Q: A glutamine sits among methionines on the strands of LolA, the outer membrane lipoprotein carrier protein from Xanthomonadaceae. That surface is the target for a 68-residue minibinder.

The target sequence is: MTIALSALLLAACGAQPTEAGATAAGDAAPAPAPTFADKMAGMVTAASPLSDPRGEVMAALERMLAADSYVAEIETGAGTMTLEHVAPDRFRMTLPDGITQTIVGDRMYMRMQGQTMELPLQEGMLEEMRDRGRIAARQERASFESLGADSVAGAPARKYRMTHEDPADPPATLWIGDDGYPLQMQVAGDDAQGPTTIRYSRFDDPAIRIERPN

The binder starts as: SKKRFRFDLPPPTVPLVLIEILLIYGMSDYRELVRELRETGKPVVLPLTDNIEIIFSPNSVTITEDDD

Modelled complex:
């Protein structure tokens, strides 16, 4: 479980996969018969990215997970962190005051005030983060809604709301760019801390390098 | 015997380290712990393993390891 994946997954994918099929039987008023135009609009909507919010969000998350590298700027009510990632399992988080955390070669390090120490990496944590099947299963308990077009720092985007059935998982908003990568995610906050905003950039940038701290 | 590493940090930075640790270890309700630290000033103690814990005070982070 990485900080970037945890921040993304906190918004939409709870840690517990639950496969409870909920069938809602509702009383519905009879609807007018659809016209040809209604049928054509339904076909266009079903074939377009806007008609499948879950599919669009999942594709963007998969594309990010498959990228060779990226940067995420994480803004919280307590401050800003910068995450750098190089596939498959290298991560570096930078905090204020020269604090860094690095994962390289199955090991996790924290550097504070010129001292580097190894922190425990829970058994199986990296393997679970790479299990795309578990990520997809957790999204089964989430709902997805298109919020239409928007922009992020001048770049065009499609905006989606993600809501999880578990109330401990706050709702999130995801902005997906024209290239299909995430541009921004915002996780709802509370009165004391406000929202958490994550801005993604530098996908597949070979200049990003992550080495064990000395 | 117990090893102890104490880091005196600016008060705004301590909650950020707390958030970062909680995110890494999958602890989903970090907002409550951050609020408790800020409002009461009482240390927040996170046991990472049976041997290692991190203690968050308003102006410091302490990592302790129980080994002999």
């Amino acid at each position: 479980m990485t900080i970037a994946l945890s921040a993304l997954l906190l918004a939409a994918c709870g840690a517990q996969p639950t496969e409870a099929g909920a069938t809602a039987a509702g009383d519905a008023a009879p609807a007018p018969a659809p016209t040809f135009a209604d049928k054509m609009a339904g076909m266009v909507t079903a074939a377009s990215p806007l008609s499948d919010p879950r599919g669009e969000v999942m594709a963007a998350l998969e594309r990010m997970l498959a990228a060779d590298s990226y940067v995420a700027e994480i803004e919280t009510g307590a401050g800003t962190m910068t995450l750098e990632h190089v596939a498959p399992d290298r991560f570096r988080m930078t905090l204020p005051d020269g604090i860094t955390q690095t994962i390289v070669g199955d090991r996790m390090y924290m550097r504070m005030q010129g001292q580097t120490m190894e922190l425990p990496l829970q058994e199986g944590m990296l393997e679970e983060m790479r299990d795309r099947g578990r990520i997809a299963a957790r999204q089964e308990r989430a709902s997805f809604e298109s919020l239409g077009a928007d922009s992020v720092a001048g770049a065009p985007a499609r905006k989606y709301r993600m809501t999880h059935e578990d109330p401990a998982d706050p709702p999130a908003t995801l902005w997906i760019g024209d290239d299909g990568y995430p541009l921004q995610m915002q996780v709802a906050g509370d009165d004391a801390q406000g929202p958490t905003t994550i801005r993604y950039s530098r996908f597949d940038d070979p200049a990003i390098r992550i080495e064990r701290p000395n | 015997s117990k090893k102890r590493f104490r880091f005196d940090l600016p008060p705004p930075t301590v909650p950020l380290v707390l958030i970062e640790i909680l995110l890494i270890y999958g602890m989903s309700d970090y907002r409550e712990l951050v609020r408790e630290l800020r409002e009461t000033g009482k240390p927040v103690v996170l046991p990472l393993t049976d041997n290692i814990e991190i203690i968050f005070s308003p102006n410091s982070v302490t990592i302790t390891e129980d080994d002999d």

How do the two meet?

A: Every structure and outcome here is a prediction, with no binding measurements behind it. The binder's first helix lies against that glutamine, Q101, and target M81, M93, L95, M108 and M110. Its first strand runs beside target M112 to M117, and its second helix reaches the loop around target D190.

Q: The first design is I24T. Binder I24 rests against target Q101 and M108. What happens?

A: It comes out behind the starting design in the prediction. No reliable placement on the target emerges. Threonine is smaller and more polar, so in these surroundings it may give up packing without gaining enough in return.

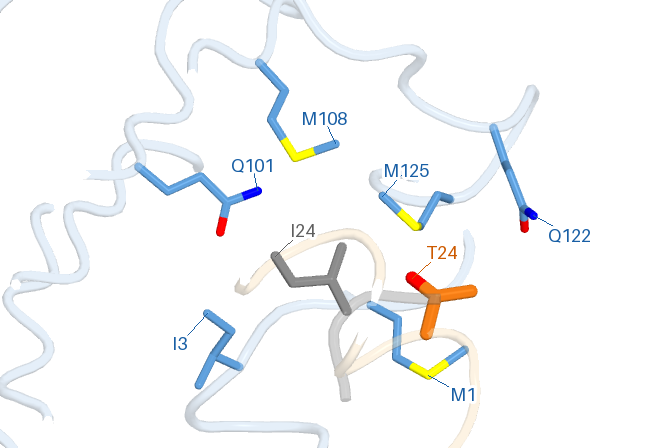
I24T on the earlier pose, with the old side chain gray, the new one orange, and target residues including Q101 and M108 blue. Each close-up shows one of several predicted models, with close polar atoms joined by dashes; some don't hold up in repeat predictions, and the text doesn't count them.

Q: What about S28I? Binder S28 sits in a loop and has no lasting contact with the target.

A: The prediction is essentially unchanged, so the starting design remains the running best. Isoleucine finds no steady partner either, and added hydrophobic surface presumably offers little without something to cover.

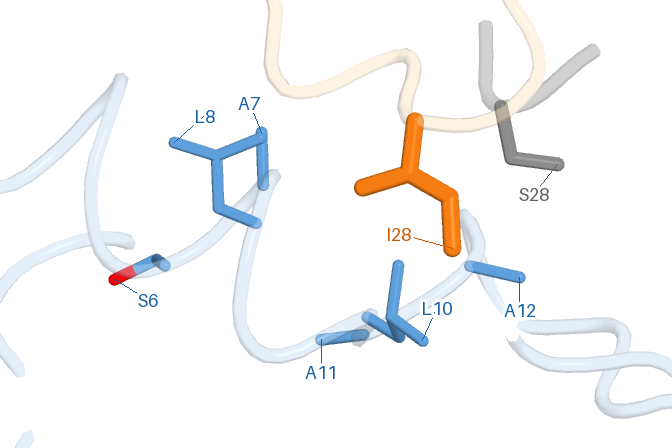
S28I near target S6, A7, L8 and L10.

Q: Next is F7L+L16I. Binder F7 lies against target M112, Q113, Q115 and M117, while L16 touches target A78, G79, M81, L95 and P96.

A: The pair is predicted to diminish binding sharply. The binder's position becomes uncertain. Losing the flat ring could cost contact area, and isoleucine's branch near the backbone could fit the helix's niche poorly, but the two effects cannot be separated.

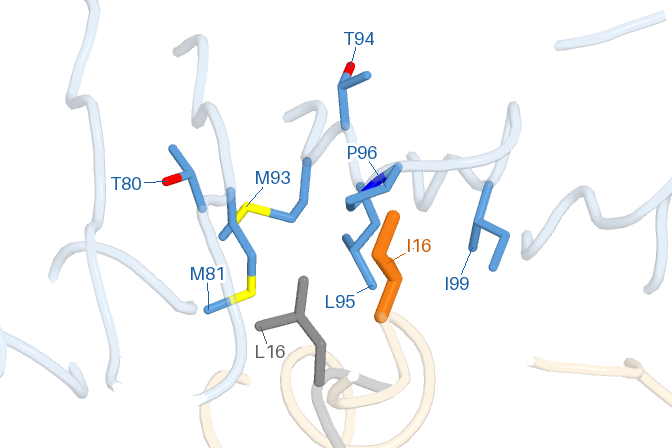
L16I on the earlier pose, beside target M81, L95 and P96.

Q: How does D8H+P10Q fare? The backbone of binder D8 hydrogen-bonds to target Q113, and P10 leans on target D97.

A: In the prediction it falls far behind, with no dependable binding arrangement. Histidine could in principle keep a backbone hydrogen bond, while glutamine might loosen a loop that proline stiffens. Either replacement could be responsible.

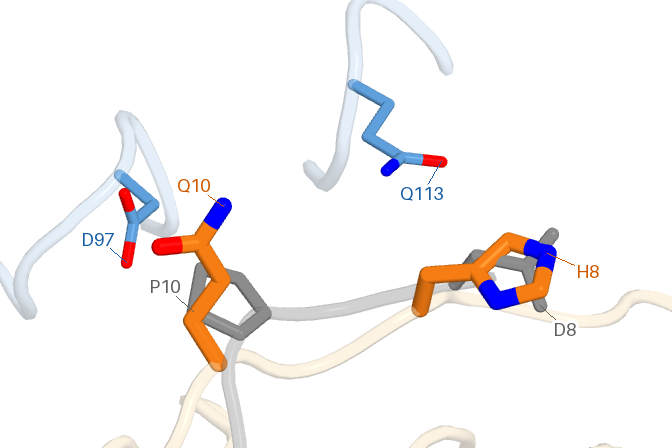
D8H+P10Q on the earlier pose, with target D97 and Q113.

Q: And Y25V? Binder Y25 contacts target M108 and Q122 and hydrogen-bonds to the backbone of target P120.

A: A large drop in binding is predicted, and the model cannot settle on a pose. Valine has neither tyrosine's reach nor its hydroxyl, so it probably cannot supply the same packing or hydrogen bond.

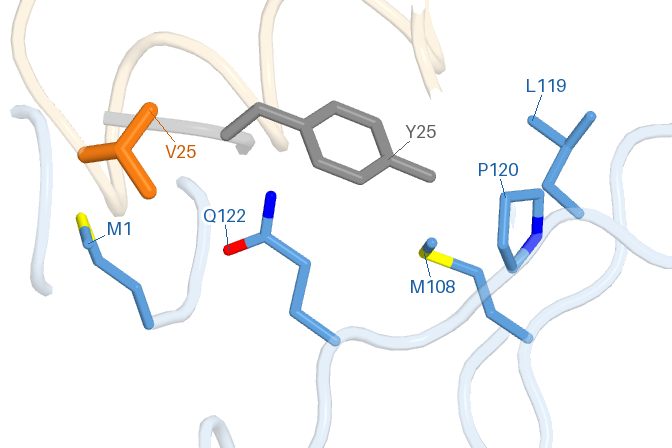
Y25V on the earlier pose, near target M108, P120 and Q122.

Q: What does R31F do? Binder R31 hydrogen-bonds to the backbone of target A188, rests on target Q193 and bonds to it through its own backbone.

A: This design comes out far behind in the prediction. Where it would sit is unclear. Phenylalanine's side chain offers no hydrogen-bond donor or positive charge, which likely suits this polar, acidic loop poorly.

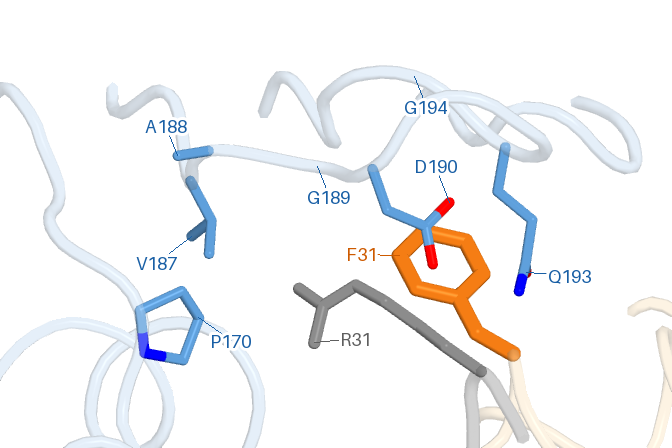
R31F on the earlier pose, by target A188, D190 and Q193.

Q: Take F7Y+R38K. Binder F7 covers the patch around target M112 and M117, and R38 only grazes target G77, A78, A192 and Q193.

A: Together they are predicted to diminish binding greatly, leaving no trustworthy pose. Both replacements are chemically mild. The added hydroxyl might be awkward beside the methionines, but the lysine's part is unknown.

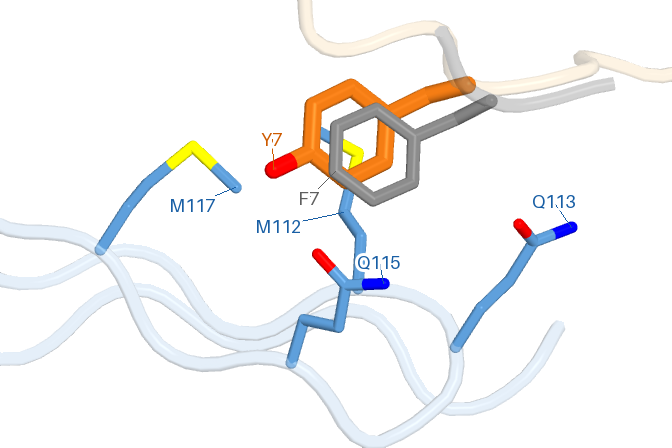
F7Y on the earlier pose, with target M112, Q113, Q115 and M117.

Q: What about I24V, again at the binder residue touching target Q101 and M108?

A: The prediction puts it far behind, and the binder is not placed with any certainty. Valine stays hydrophobic but is one carbon shorter. Like threonine, it may leave too little packing here, and it has no hydroxyl to offer target Q101.

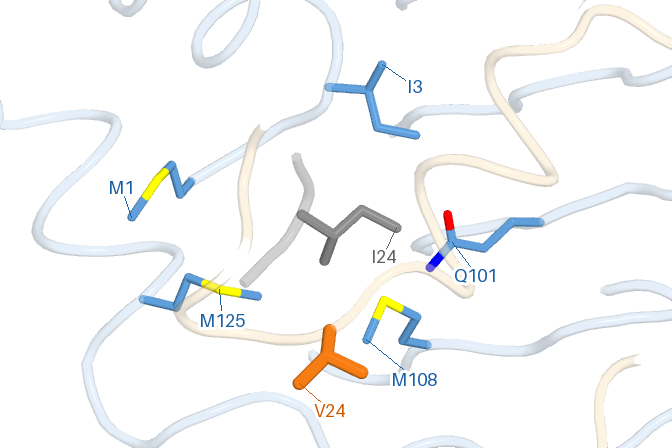
I24V on the earlier pose, near target Q101, M108 and M125.

Q: Binder I63, on the fourth strand, touches target M117. How does I63L do?

A: It is predicted to diminish binding steeply. No convincing complex forms in the model. Leucine is the same size but branches differently and favors strands less, so shape may matter, though one contact hardly explains so large an effect.

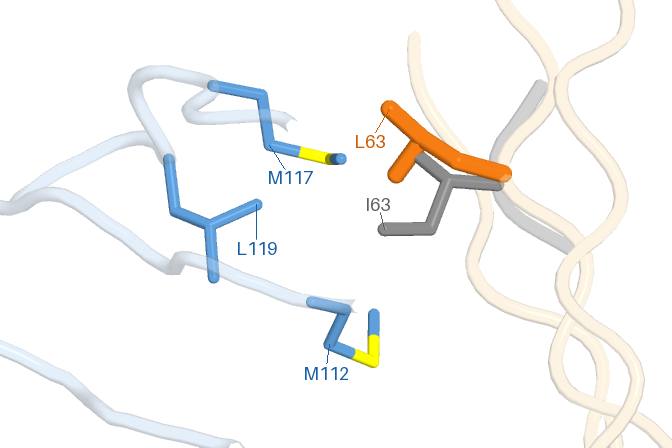
I63L on the earlier pose, beside target M112, M117 and L119.

Q: Now P12K. Binder P12, at the start of the first helix, just brushes target A78.

A: This one comes out far ahead in the prediction and becomes the running best. K12 also only brushes A78, while binder L9 gains contact with target Q113. The contacts do not explain the size of the gain. Removing one of three consecutive prolines may let the backbone settle better.

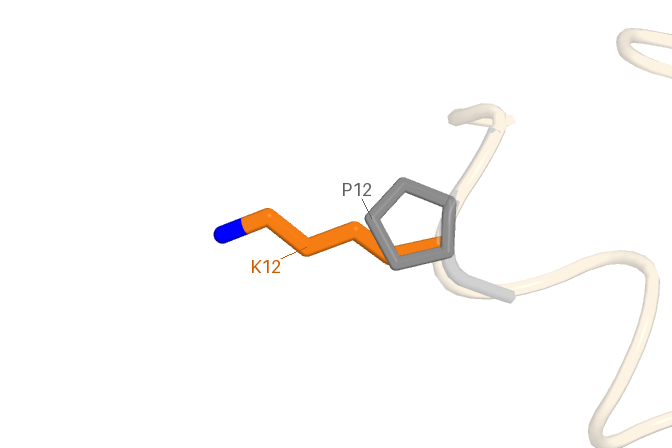
P12K, with no target residue close enough to be drawn.

Q: With K12 in place, what does L23K do? Binder L23 lies against target L8.

A: Against the running best, it is predicted to diminish binding. Lysine only skims the target's first few residues. Binder I24 picks up target M125, but V17 loses target L95 and Y30 loses its hydrogen bond to target T196. The helix may shift a little, though the cause is unclear.

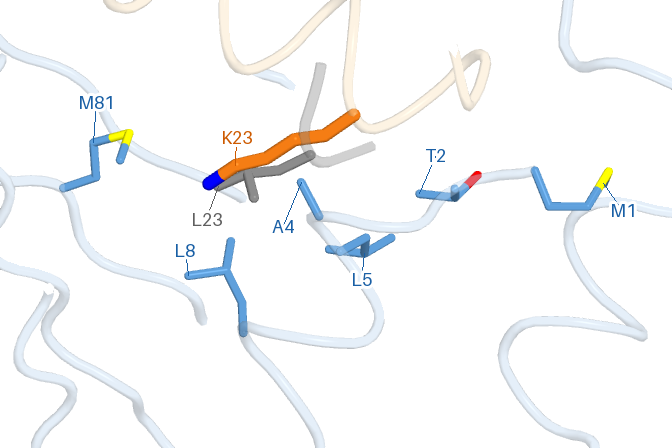
L23K near target M1, A4, L5 and L8.

Q: And E20L? Binder E20 sits against target M93, L95 and Q101.

A: It comes out behind in the prediction, so it is not kept. Leucine holds those contacts and adds target M110, and binder F5 reaches target M117, but the Y30 hydrogen bond to target T196 disappears. Leucine looks suited to the methionines, yet with I24 nearby it may leave Q101 without a polar partner.

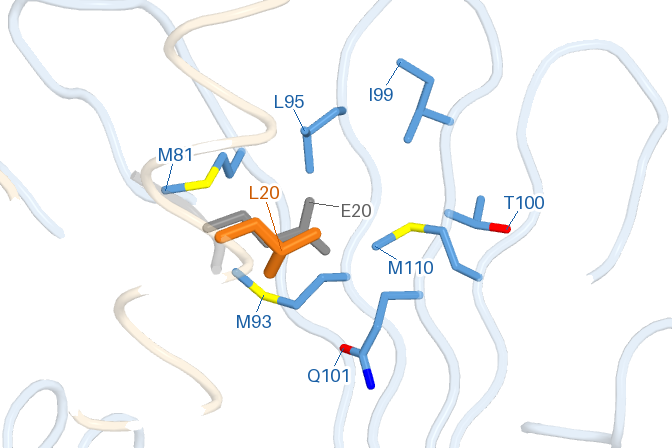
E20L among target M93, L95, Q101 and M110.

Q: What about F7N alone, replacing the binder ring that spans target M112, Q113, Q115 and M117?

A: The replacement is predicted to diminish binding. Asparagine keeps M112 and Q113 but loses the other two. Binder F5 and V61 gain contact with target M117 and M112 respectively, apparently without making up the difference. A small polar side chain probably covers this patch less well.

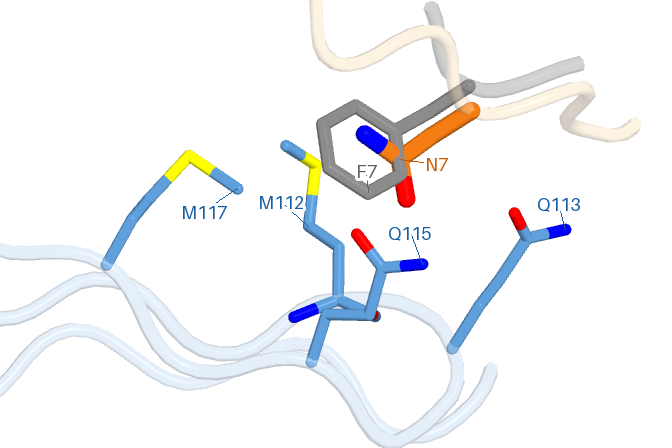
F7N beside target M112, Q113, Q115 and M117.

Q: Next is Y25D. In the running best, binder Y25 packs against target M108 and P120 and hydrogen-bonds to the P120 backbone.

A: The prediction leaves it far behind. Aspartate makes no sustained contact with the target. As with valine, the likely trouble is a side chain too short to replace the ring and its hydroxyl.

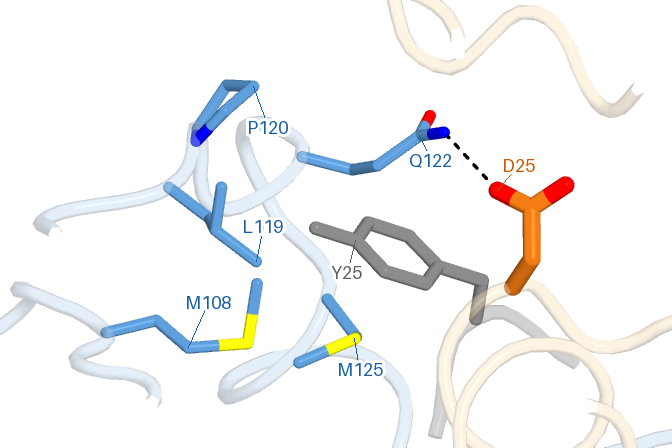
Y25D near target M108, P120 and M125.

Q: How about P15E? Binder P15, in the first helix, has only a glancing contact with target A78.

A: It is predicted to boost binding and joins P12K in the running best. E15 still only grazes A78. Binder F5, T13 and R35 gain packing on target M117, D97 and A192 respectively, while the L9 contact with target Q113 and the Y30 bond to target T196 go. The benefit may be indirect, since glutamate restores a backbone hydrogen-bond donor that proline lacks.

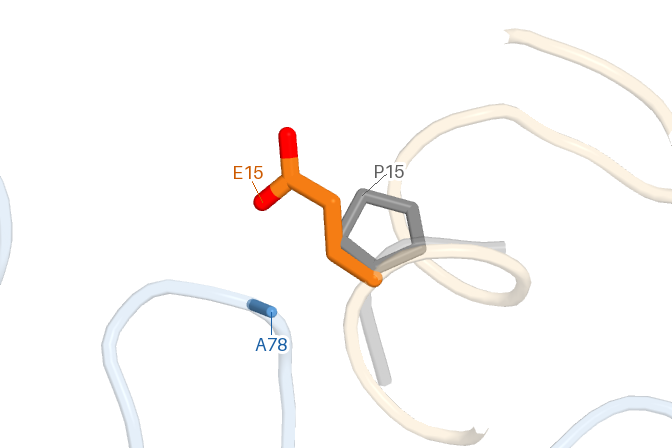
P15E next to target A78.

Q: What does E20L+I24T do on that background? Binder E20 now touches target M81, M93 and Q101, and I24 touches target Q101 and M108.

A: The pair comes out ahead in the prediction, and both are carried forward. L20 packs against target M93, L95, Q101 and M110, while T24 hydrogen-bonds to Q101 and keeps M108. Plausibly leucine supplies the hydrophobic bulk and threonine the polar partner. Each fell behind alone, but on earlier backgrounds, so the proline replacements may also contribute.

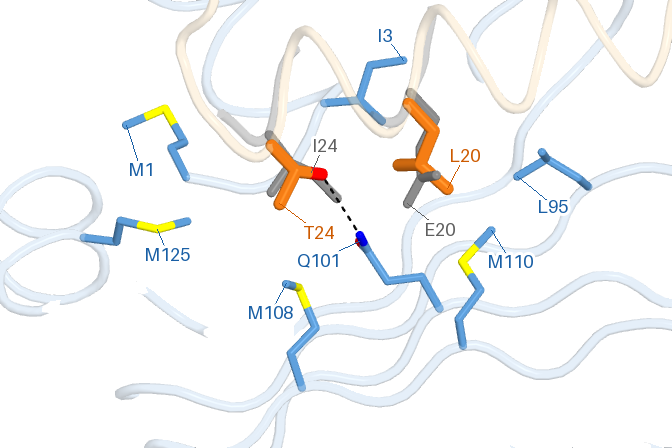
E20L+I24T with target L95, Q101, M108 and M110.

Q: Then L20M? Binder L20 contacts target M93, L95, Q101 and M110.

A: Predicted binding stays about level, and the running best keeps leucine. Methionine holds the first three contacts but loses M110. Binder T24 gains packing on Q101, while P10 and T13 lose packing on target D97. Either hydrophobic side chain seems to suit this spot.

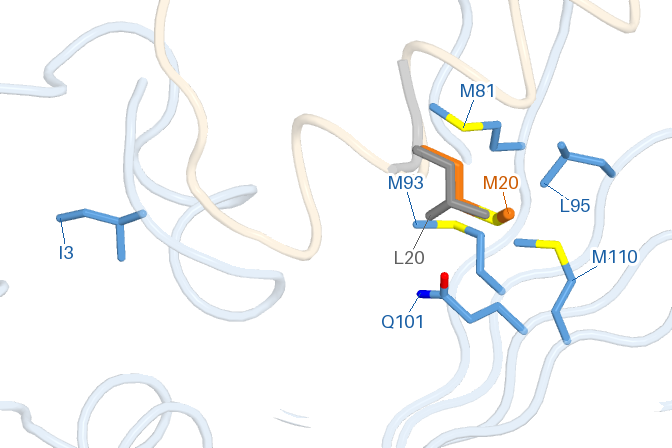
L20M among target M81, M93, L95 and Q101.

Q: And L23D+R38W? Binder L23 now only skirts target M1 and I3, and R38 hydrogen-bonds to the backbone of target A192.

A: There is no real change in the prediction, so neither is kept. D23 makes only faint contact near the target's N-terminus, and W38 has no steady partner. Binder E15 gains target A78, while R35 loses target A192 and I52 loses target P120. Both positions may be peripheral, though opposing effects could cancel.

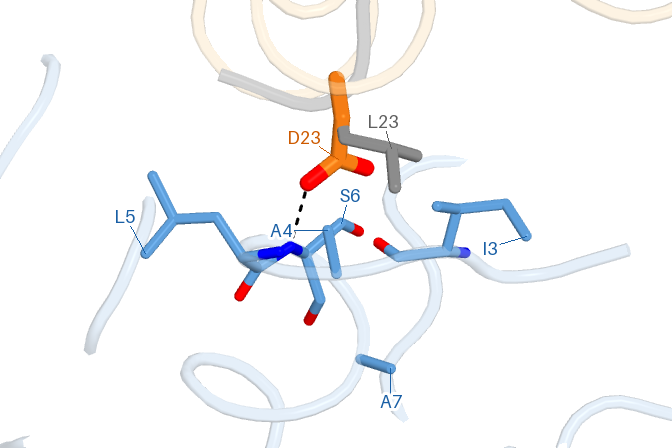
L23D near target I3, A4, L5 and S6.

Q: Which design is best overall?

A: The one carrying P12K+P15E+E20L+I24T. It comes out far ahead of the start in the prediction, with a confidently modelled interface.

Its sequence is: SKKRFRFDLPPKTVELVLILILLTYGMSDYRELVRELRETGKPVVLPLTDNIEIIFSPNSVTITEDDD

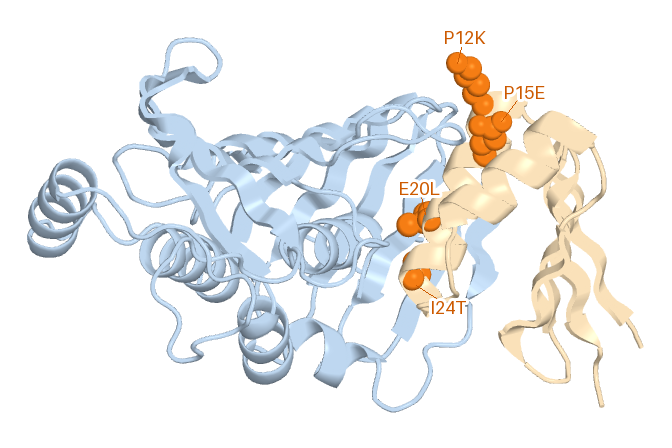
The final complex, with the target pale blue, the binder pale orange and the replaced side chains as orange spheres.

Q: So what does this target want from a binder?

A: The predictions favor hydrophobic cover for its methionines, with polar partners placed at particular points. On the binder, that means phenylalanine at 7 over target M112 and M117, isoleucine at 63 against M117, and tyrosine at 25 reaching target M108 and the P120 backbone. Leucine or methionine at 20 suits target M93 and L95 when threonine at 24 is there to meet target Q101. Arginine at 31 suits the acidic loop, forming a salt bridge with target D190 in the final model. Binder L16 also packs broadly, though it is never replaced alone.

Early in the first helix, the predictions favor lysine at 12 and glutamate at 15 over proline, even with little direct contact. They disfavor short side chains at 25, asparagine at 7, phenylalanine at 31, leucine at 63 and lysine at 23. Positions 20 and 24 are best considered together, since shrinking 24 beside E20, or placing L20 beside I24, is predicted to diminish binding.